The target is antibiotic biosynthesis monooxygenase from Aquisalinus.

Target sequence: MSFAVLYQWKVDPDRIADFRLAWRELTKGFIEECGGMGSRLHHTKDGWWAAYARWPDEESRDKARLSEAYVDASTVMKEVVLERRPEITMIITDDLLTQTHHGVE

Starting antibody Fv, numbered sequentially along each chain: VH: QVQLQQPGAELVKPGASVKLSCKASGYTFTDYYLNWVKQRPGQGLEWIGNIYPGTGDTNYNEKFKRKATLTVDTSSSTAYMQLSSLTSDDSAVYYCVRLLDSKTILSYWGQGTLVTVSA VL: DIVMTQAAPSVSVTPGESVSISCRSSKSLLDINGNSRVYWFLQRPGQSPQLLIYRVSKRASGVPDRFSGSGSGTAFTLRISRVEAEDVGVYYCLQTTFDTATFGAGTKLELK

This is the structural model for those sequences.
Amino acid sequence: MSFAVLYQWKVDPDRIADFRLAWRELTKGFIEECGGMGSRLHHTKDGWWAAYARWPDEESRDKARLSEAYVDASTVMKEVVLERRPEITMIITDDLLTQTHHGVE
Amino acid sequence: QVQLQQPGAELVKPGASVKLSCKASGYTFTDYYLNWVKQRPGQGLEWIGNIYPGTGDTNYNEKFKRKATLTVDTSSSTAYMQLSSLTSDDSAVYYCVRLLDSKTILSYWGQGTLVTVSA
Amino acid sequence: DIVMTQAAPSVSVTPGESVSISCRSSKSLLDINGNSRVYWFLQRPGQSPQLLIYRVSKRASGVPDRFSGSGSGTAFTLRISRVEAEDVGVYYCLQTTFDTATFGAGTKLELK
Repeated sequence: MSFAVLYQWKVDPDRIADFRLAWRELTKGFIEECGGMGSRLHHTKDGWWAAYARWPDEESRDKARLSEAYVDASTVMKEVVLERRPEITMIITDDLLTQTHHGVE
Repeated sequence: QVQLQQPGAELVKPGASVKLSCKASGYTFTDYYLNWVKQRPGQGLEWIGNIYPGTGDTNYNEKFKRKATLTVDTSSSTAYMQLSSLTSDDSAVYYCVRLLDSKTILSYWGQGTLVTVSA
Repeated sequence: DIVMTQAAPSVSVTPGESVSISCRSSKSLLDINGNSRVYWFLQRPGQSPQLLIYRVSKRASGVPDRFSGSGSGTAFTLRISRVEAEDVGVYYCLQTTFDTATFGAGTKLELK
């Protein structure tokens, strides 16, 4: 697996719980329906929220934006997101991450 | 039902520090920013800052950056504000606040702690 | 550092009549979605502040429809129609559109 994307958002501080819920639902939909390979959500030291997401390839990620999962969840996320940084697309060159206890089945 | 519990009063001497507490109940403490607000007697409201207990992220009004320090203890669902180098200008009521609950459409305010700085 | 200005420190109104309270920000409060997060609070004597309006124009739970909010960008207004004795107190605007929040200085509503 060699393709990853970094997303970064500034989120309404009164709506963080709504954002996190929408992000979880979106990510589940991507995994179940769109070939998404998982993601992690982070709160950064400079007050942003960042998600590292893995995909089989860029085409799979681009198609996911046409899915019902994206349309439903993106409405809520647009409502609570105040700013976005440009996404960063990446090729994985070395992978030394360990699995969490949540793991793959 | 959301509650924010604060002690009623603190009497402190000039130059000292005080640590004010706000114990939260009735909601997931780590999911929402908690705000702190100052009100001097007969004066208006001033926003001091906020903290997200889930990660410890803080934002401060520039006026209070060197006066107030916000922390949390997630195991007791308690937020703290430390005020340093106290002067008579720090004599005020201090509220902890959840500004907006998107489901109930209410704000939640503690009853406030009256800090009195006296020589 | 955004300043919120309530130019009138007090307003007087005859019971049953209408009043407007103004709040102006030093900077446009539009986010990237074209929305603003401006609140109005009422603090009655001896009480904690009560939320009246959020997101410029939406009423909080239990707030009568004689309270309404409007505005955009830098200018915001709270309108109270058919003013009653229970409306006496100090009204504060608050902005939270960016990383920090700022209250206006407050406008006291008095009955004539």

All structures and binding changes described here are computational predictions, not measurements.

## Variant 1

VL R37K with VL Y39H gives a large predicted loss against the starting design. In CDR-L1, VL Arg37 forms a salt bridge with target Asp12, and VL Tyr39 hydrogen-bonds to target Asp14. The variant cannot be placed reliably on the target. Lysine keeps the charge, while the shorter histidine may fail to reach Asp14, but this pairing does not separate their effects.

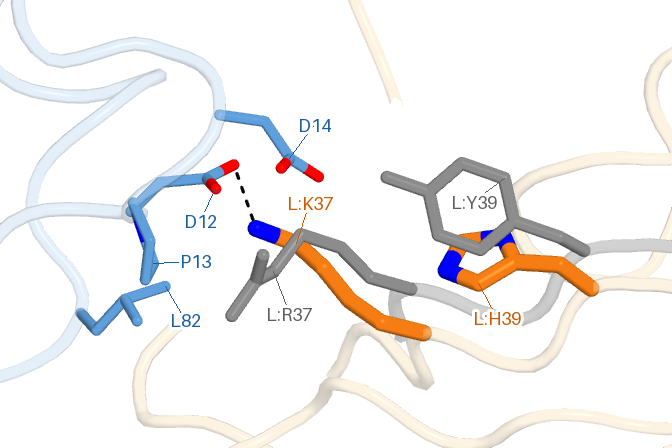
VL R37K and Y39H near target Asp12, Pro13, Asp14 and Leu82, with old side chains gray, new ones orange and target residues blue. Here and below, any dashes link polar atoms that lie close in one sampled model; some don't hold up in repeat predictions, and the text doesn't count them.

## Variant 2

VH S102G with VL I32L is computed to be strongly unfavorable. In the starting design, VH Ser102 rests against target Arg15 and hydrogen-bonds to Asp18, while VL Ile32 contacts target Leu82 and Glu83. No dependable binding geometry emerges for the variant. Glycine removes a hydroxyl and may loosen CDR-H3, and leucine branches differently; either could matter.

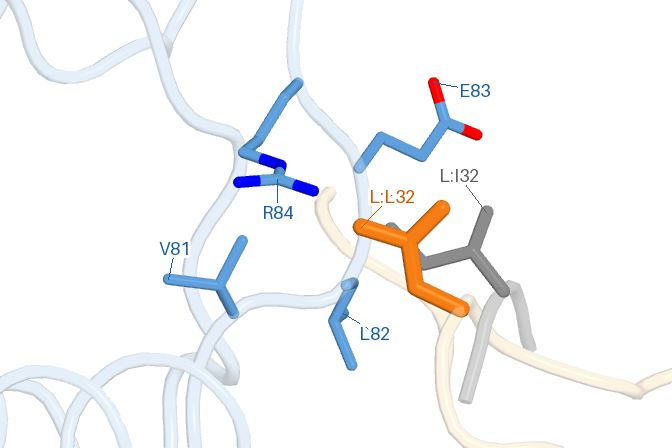
VL I32L beside target Val81, Leu82, Glu83 and Arg84.

## Variant 3

Combining VH D31S and VH S102N is expected to reduce affinity sharply. Serine lacks the charge that lets VH Asp31 pair with target Arg20, and asparagine puts a larger group where VH Ser102 meets target Arg15 and Asp18. The modelled complex is too uncertain to show what replaces those contacts.

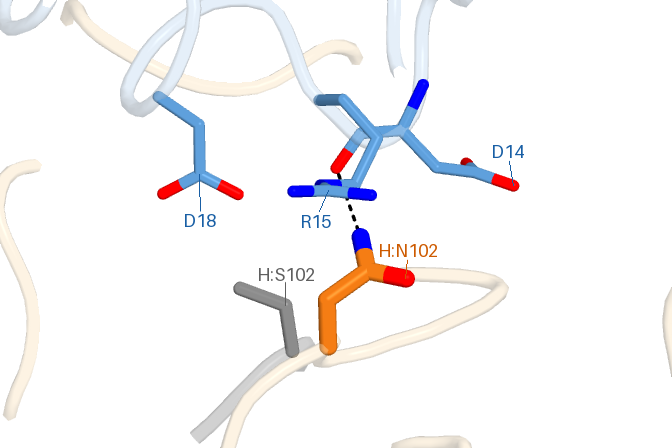
VH S102N near target Asp14, Arg15 and Asp18.

## Variant 4

A large predicted loss follows from VH D31L with VL D99G. The aspartates form separate salt bridges, VH Asp31 with target Arg20 and VL Asp99 with target Lys10. Neither new residue is charged, which plausibly explains why the variant has no well-defined placement. The starting design remains the best design so far.

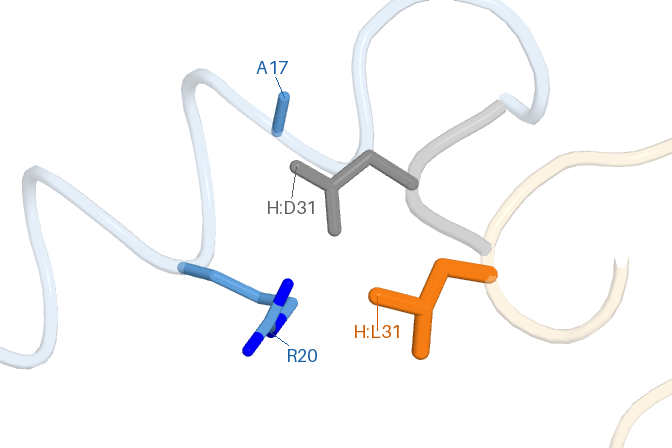
VH D31L beside target Ala17 and Arg20.

## Variant 5

VH D57V alone is computed to be favorable. This CDR-H2 position lies against target His43 both before and after. Elsewhere, VH Tyr33 gains a hydrogen bond to that histidine, and VH Ser102 loses its bond to target Asp18.

The aspartate makes no salt bridge here, so a compact nonpolar side chain may offer similar packing without the cost of stripping water from a charge. The replacement is carried forward.

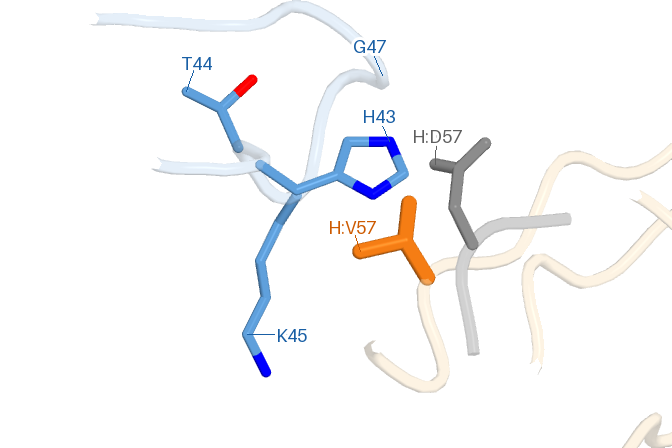
VH D57V near target His43, Thr44, Lys45 and Gly47.

## Variant 6

Adding VL I32D and VL R37K is expected to enhance affinity. VL Asp32 keeps the isoleucine's main-chain hydrogen bond with target Leu82 and adds a bond to the backbone of target Arg84, although it packs less on Leu82 and sits near the like-charged Glu83. VL Lys37 forms salt bridges with both target Asp12 and Asp14, where arginine pairs only with Asp12, and also contacts target Pro13 and Leu82.

Either replacement could supply the gain, and both are kept. Since VL R37K also appears in variant 1, suspicion for that loss shifts toward VL Y39H, though the backgrounds differ.

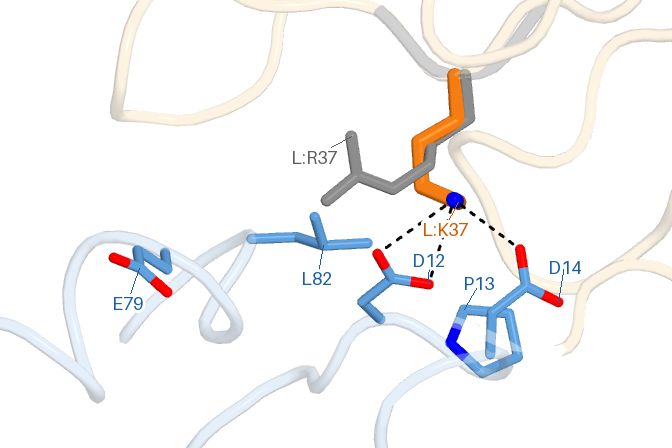
VL R37K among target Asp12, Pro13, Asp14, Glu79 and Leu82.

## Variant 7

VH Y33W with VH Y52H produces a large predicted loss. VH Tyr33 covers target Pro13 and Ile16 and hydrogen-bonds to His43. VH Tyr52 lies against target Ile16, His43 and Trp49 and hydrogen-bonds to Arg20. The variant has no trustworthy pose, suggesting that at least one site needs the shape or hydroxyl of tyrosine as well as an aromatic ring.

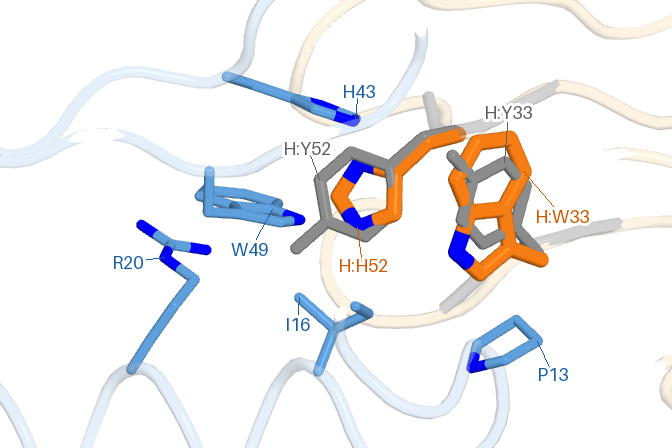
VH Y33W and Y52H laid onto the earlier design's pose, with target Pro13, Ile16, Arg20, His43 and Trp49.

## Variant 8

Together, VH Y52V and VL D32V are computed to be highly unfavorable. Valine is probably too small to cover the target patch of Ile16, His43 and Trp49 under VH Tyr52. Its side chain also cannot reproduce that tyrosine's hydrogen bond to target Arg20, or the one from VL Asp32 to target Arg84. The new contacts remain unresolved.

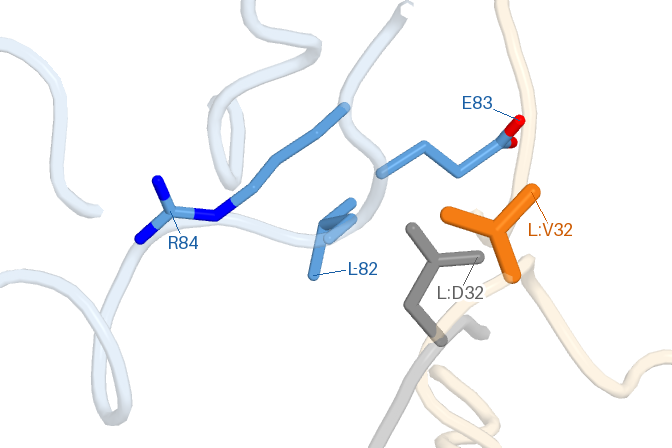
VL D32V laid onto the earlier design's pose, beside target Leu82, Glu83 and Arg84.

## Variant 9

VH V57D with VL D32W is expected to reduce affinity greatly. The first replacement undoes the favorable change beside target His43. The second puts a bulky ring where VL Asp32 bonds to the target backbone at Leu82 and Arg84. Both may contribute, but no reliable complex is available to show how.

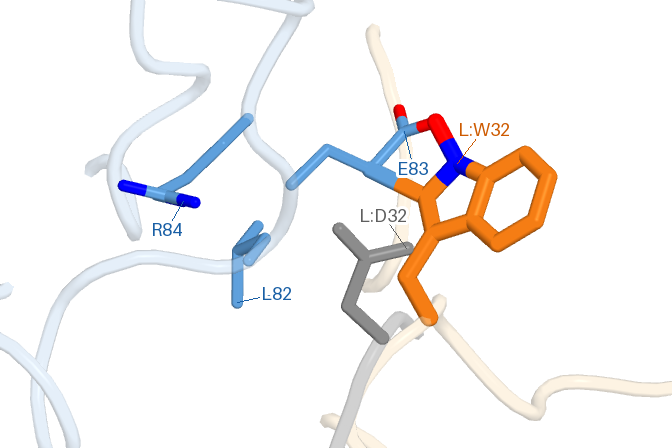
VL D32W next to target Leu82, Glu83 and Arg84.

## Variant 10

Pairing VH T55N with VL K37V brings a large predicted loss. VH Asn55 retains the threonine's packing and hydrogen bond with target His43 and adds a bond to its backbone. VL Val37 still touches target Asp12 and Leu82 but loses both of the lysine's salt bridges and its Pro13 contact.

Nearby, VH Leu99 takes over from VH Leu100 against target Asp14, and VL Arg55 bonds to the backbone of target Glu79. The missing positive charge probably outweighs the added hydrogen bonds.

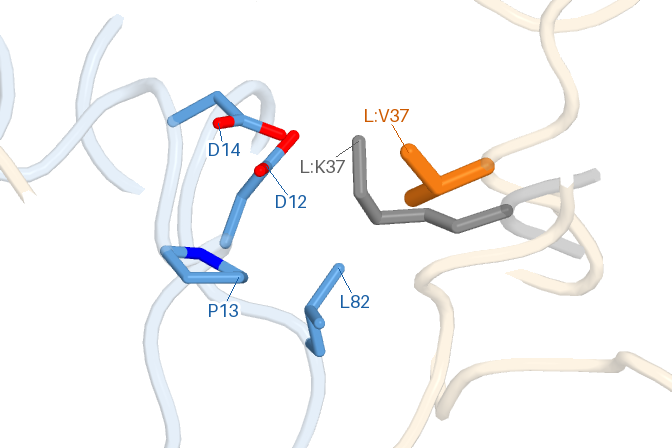
VL K37V near target Asp12, Pro13, Asp14 and Leu82.

## Variant 11

VH L100A with VL Y39V is computed to be unfavorable. Both original residues engage target Asp14, VH Leu100 by packing and VL Tyr39 by a hydrogen bond. The alanine only grazes it, and the valine makes no lasting target contact.

VL Tyr54 picks up a hydrogen bond to target Asp14, and VH Lys103 pairs with target Asp18. However, VH Tyr32, VL Asn33 and VL Lys37 lose contacts with target Ala17, Val81 and Leu82, respectively. The rearrangement seems to compensate only partly for the smaller side chains.

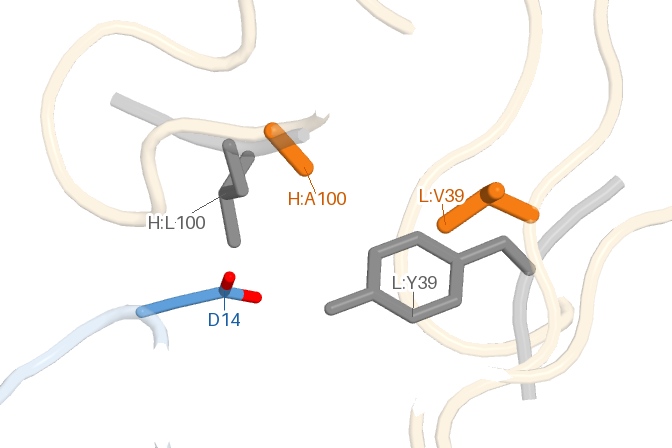
VH L100A and VL Y39V around target Asp14.

## Variant 12

VL T96N with VL F98R yields a predicted gain. Both CDR-L3 positions make only glancing contact. VL Asn96 brushes target Pro13 and Asp14, where threonine reaches only Pro13, and VL Arg98 brushes target Lys10, where phenylalanine also reaches Glu83.

The close approach of like charges between VL Asp32 and target Glu83 disappears, which may help, but the direct contacts do not explain the result. Both replacements join the best design so far.

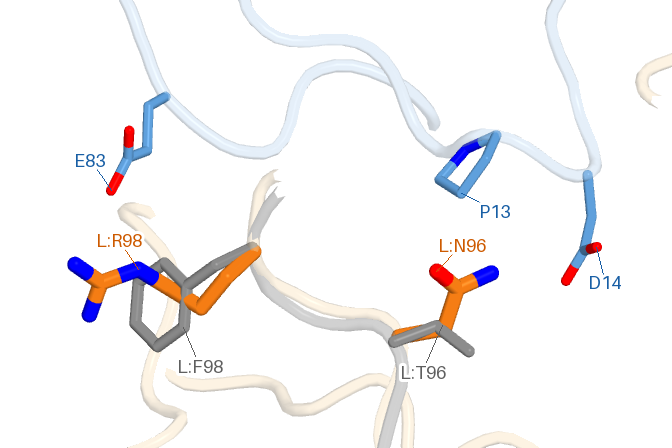
VL T96N and F98R near target Pro13, Asp14 and Glu83.

## Variant 13

VH Y33W with VH V57R is expected to reduce affinity substantially. VH Tyr33 and VH Val57 both meet target His43, and the tyrosine also covers target Pro13 and Ile16. Two larger side chains may crowd this patch, though the variant's placement is uncertain. VH Y33W now features in two large losses, each time with a partner.

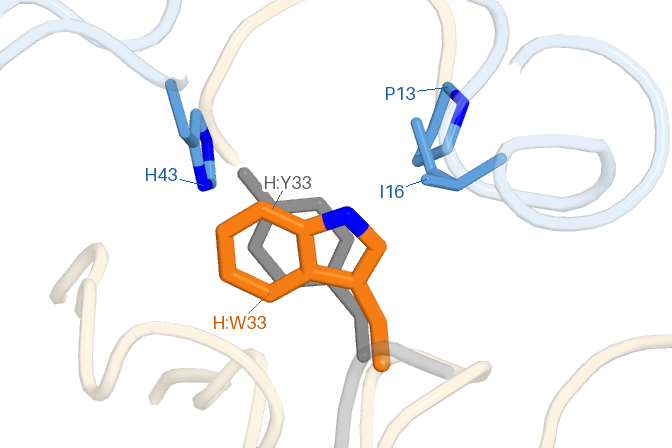
VH Y33W beside target Pro13, Ile16 and His43.

## Variant 14

For VH V57E with VL D32R, the predicted loss is large. VH Glu57 keeps the contact with target His43 and adds Gly47, but returns a negative charge to the site. VL Arg32 trades the aspartate's hydrogen bonds to target Leu82 and Arg84 for one to the Val81 backbone, and brings its positive charge close to Arg84. Either charge could be costly, even though VH Ser102 regains its bond to target Asp18.

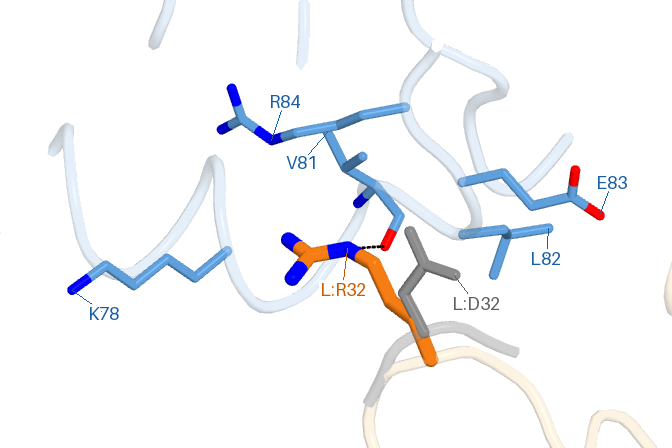
VL D32R near target Lys78, Val81, Leu82, Glu83 and Arg84.

## Variant 15

The combination of VH V57M and VL R55H is computed to be unfavorable. VH Met57 keeps the contact with target His43 and extends to Lys45. VL Arg55 only skims target Glu79, and the histidine instead skims target Asp12. VL Lys37 loses its salt bridge to target Asp14, an indirect effect that may account for the decline.

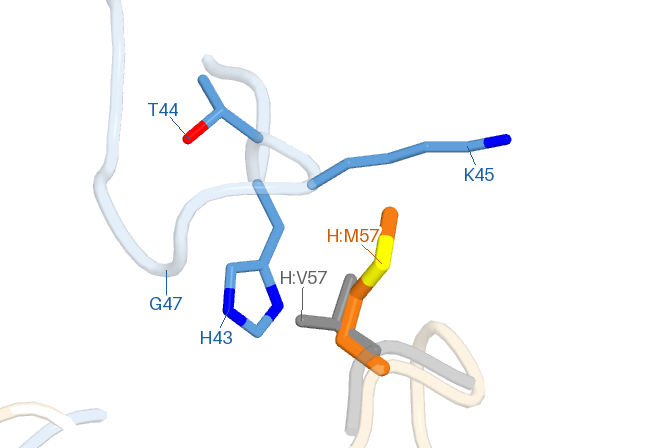
VH V57M beside target His43, Thr44, Lys45 and Gly47.

## The final design and what the target favors

The best design overall is variant 12, carrying VH D57V and VL I32D, R37K, T96N and F98R. It shows a large predicted gain over the start, with a confidently modelled interface.

Final sequence: VH: QVQLQQPGAELVKPGASVKLSCKASGYTFTDYYLNWVKQRPGQGLEWIGNIYPGTGVTNYNEKFKRKATLTVDTSSSTAYMQLSSLTSDDSAVYYCVRLLDSKTILSYWGQGTLVTVSA VL: DIVMTQAAPSVSVTPGESVSISCRSSKSLLDDNGNSKVYWFLQRPGQSPQLLIYRVSKRASGVPDRFSGSGSGTAFTLRISRVEAEDVGVYYCLQNTRDTATFGAGTKLELK

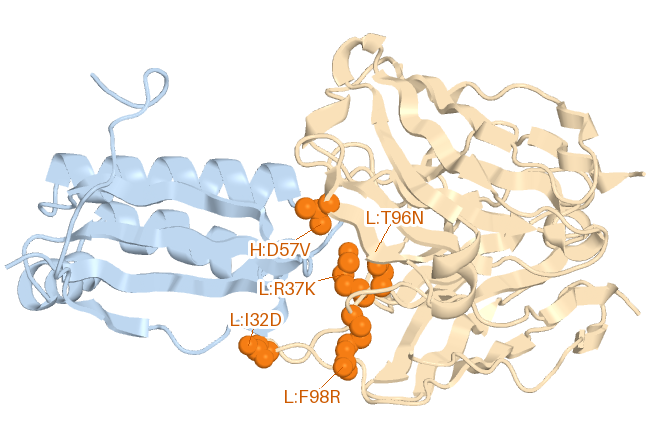
The final complex, with the target pale blue, the binder pale orange and side chains that differ from the start as orange spheres.

On VH, the predictions favor tyrosines at 33 and 52, which combine packing and hydrogen bonds across target Pro13, Ile16, Arg20, His43 and Trp49. Beside target His43, they favor compact, nonpolar VH Val57, the only replacement tested alone, with VH Thr55 supplying a hydrogen bond.

The target's acidic Asp12 and Asp14 loop appears to want a positive charge at VL 37, supported by the hydroxyl of VL Tyr39 and the bulk of VH Leu100. The target backbone from Leu82 to Arg84 suits a short hydrogen-bond acceptor such as VL Asp32. Acidic VH Asp31 and VL Asp99 complement target Arg20 and Lys10, while VL Asn96 and Arg98 are favored as a pair for less clear reasons.

The predictions argue against removing these salt bridges, exchanging the tyrosines, shrinking the side chains around target Asp14, placing charge at VH 57, or putting a bulky or positive residue at VL 32. Most of these cautions rest on paired replacements, so the cost of each one alone remains uncertain.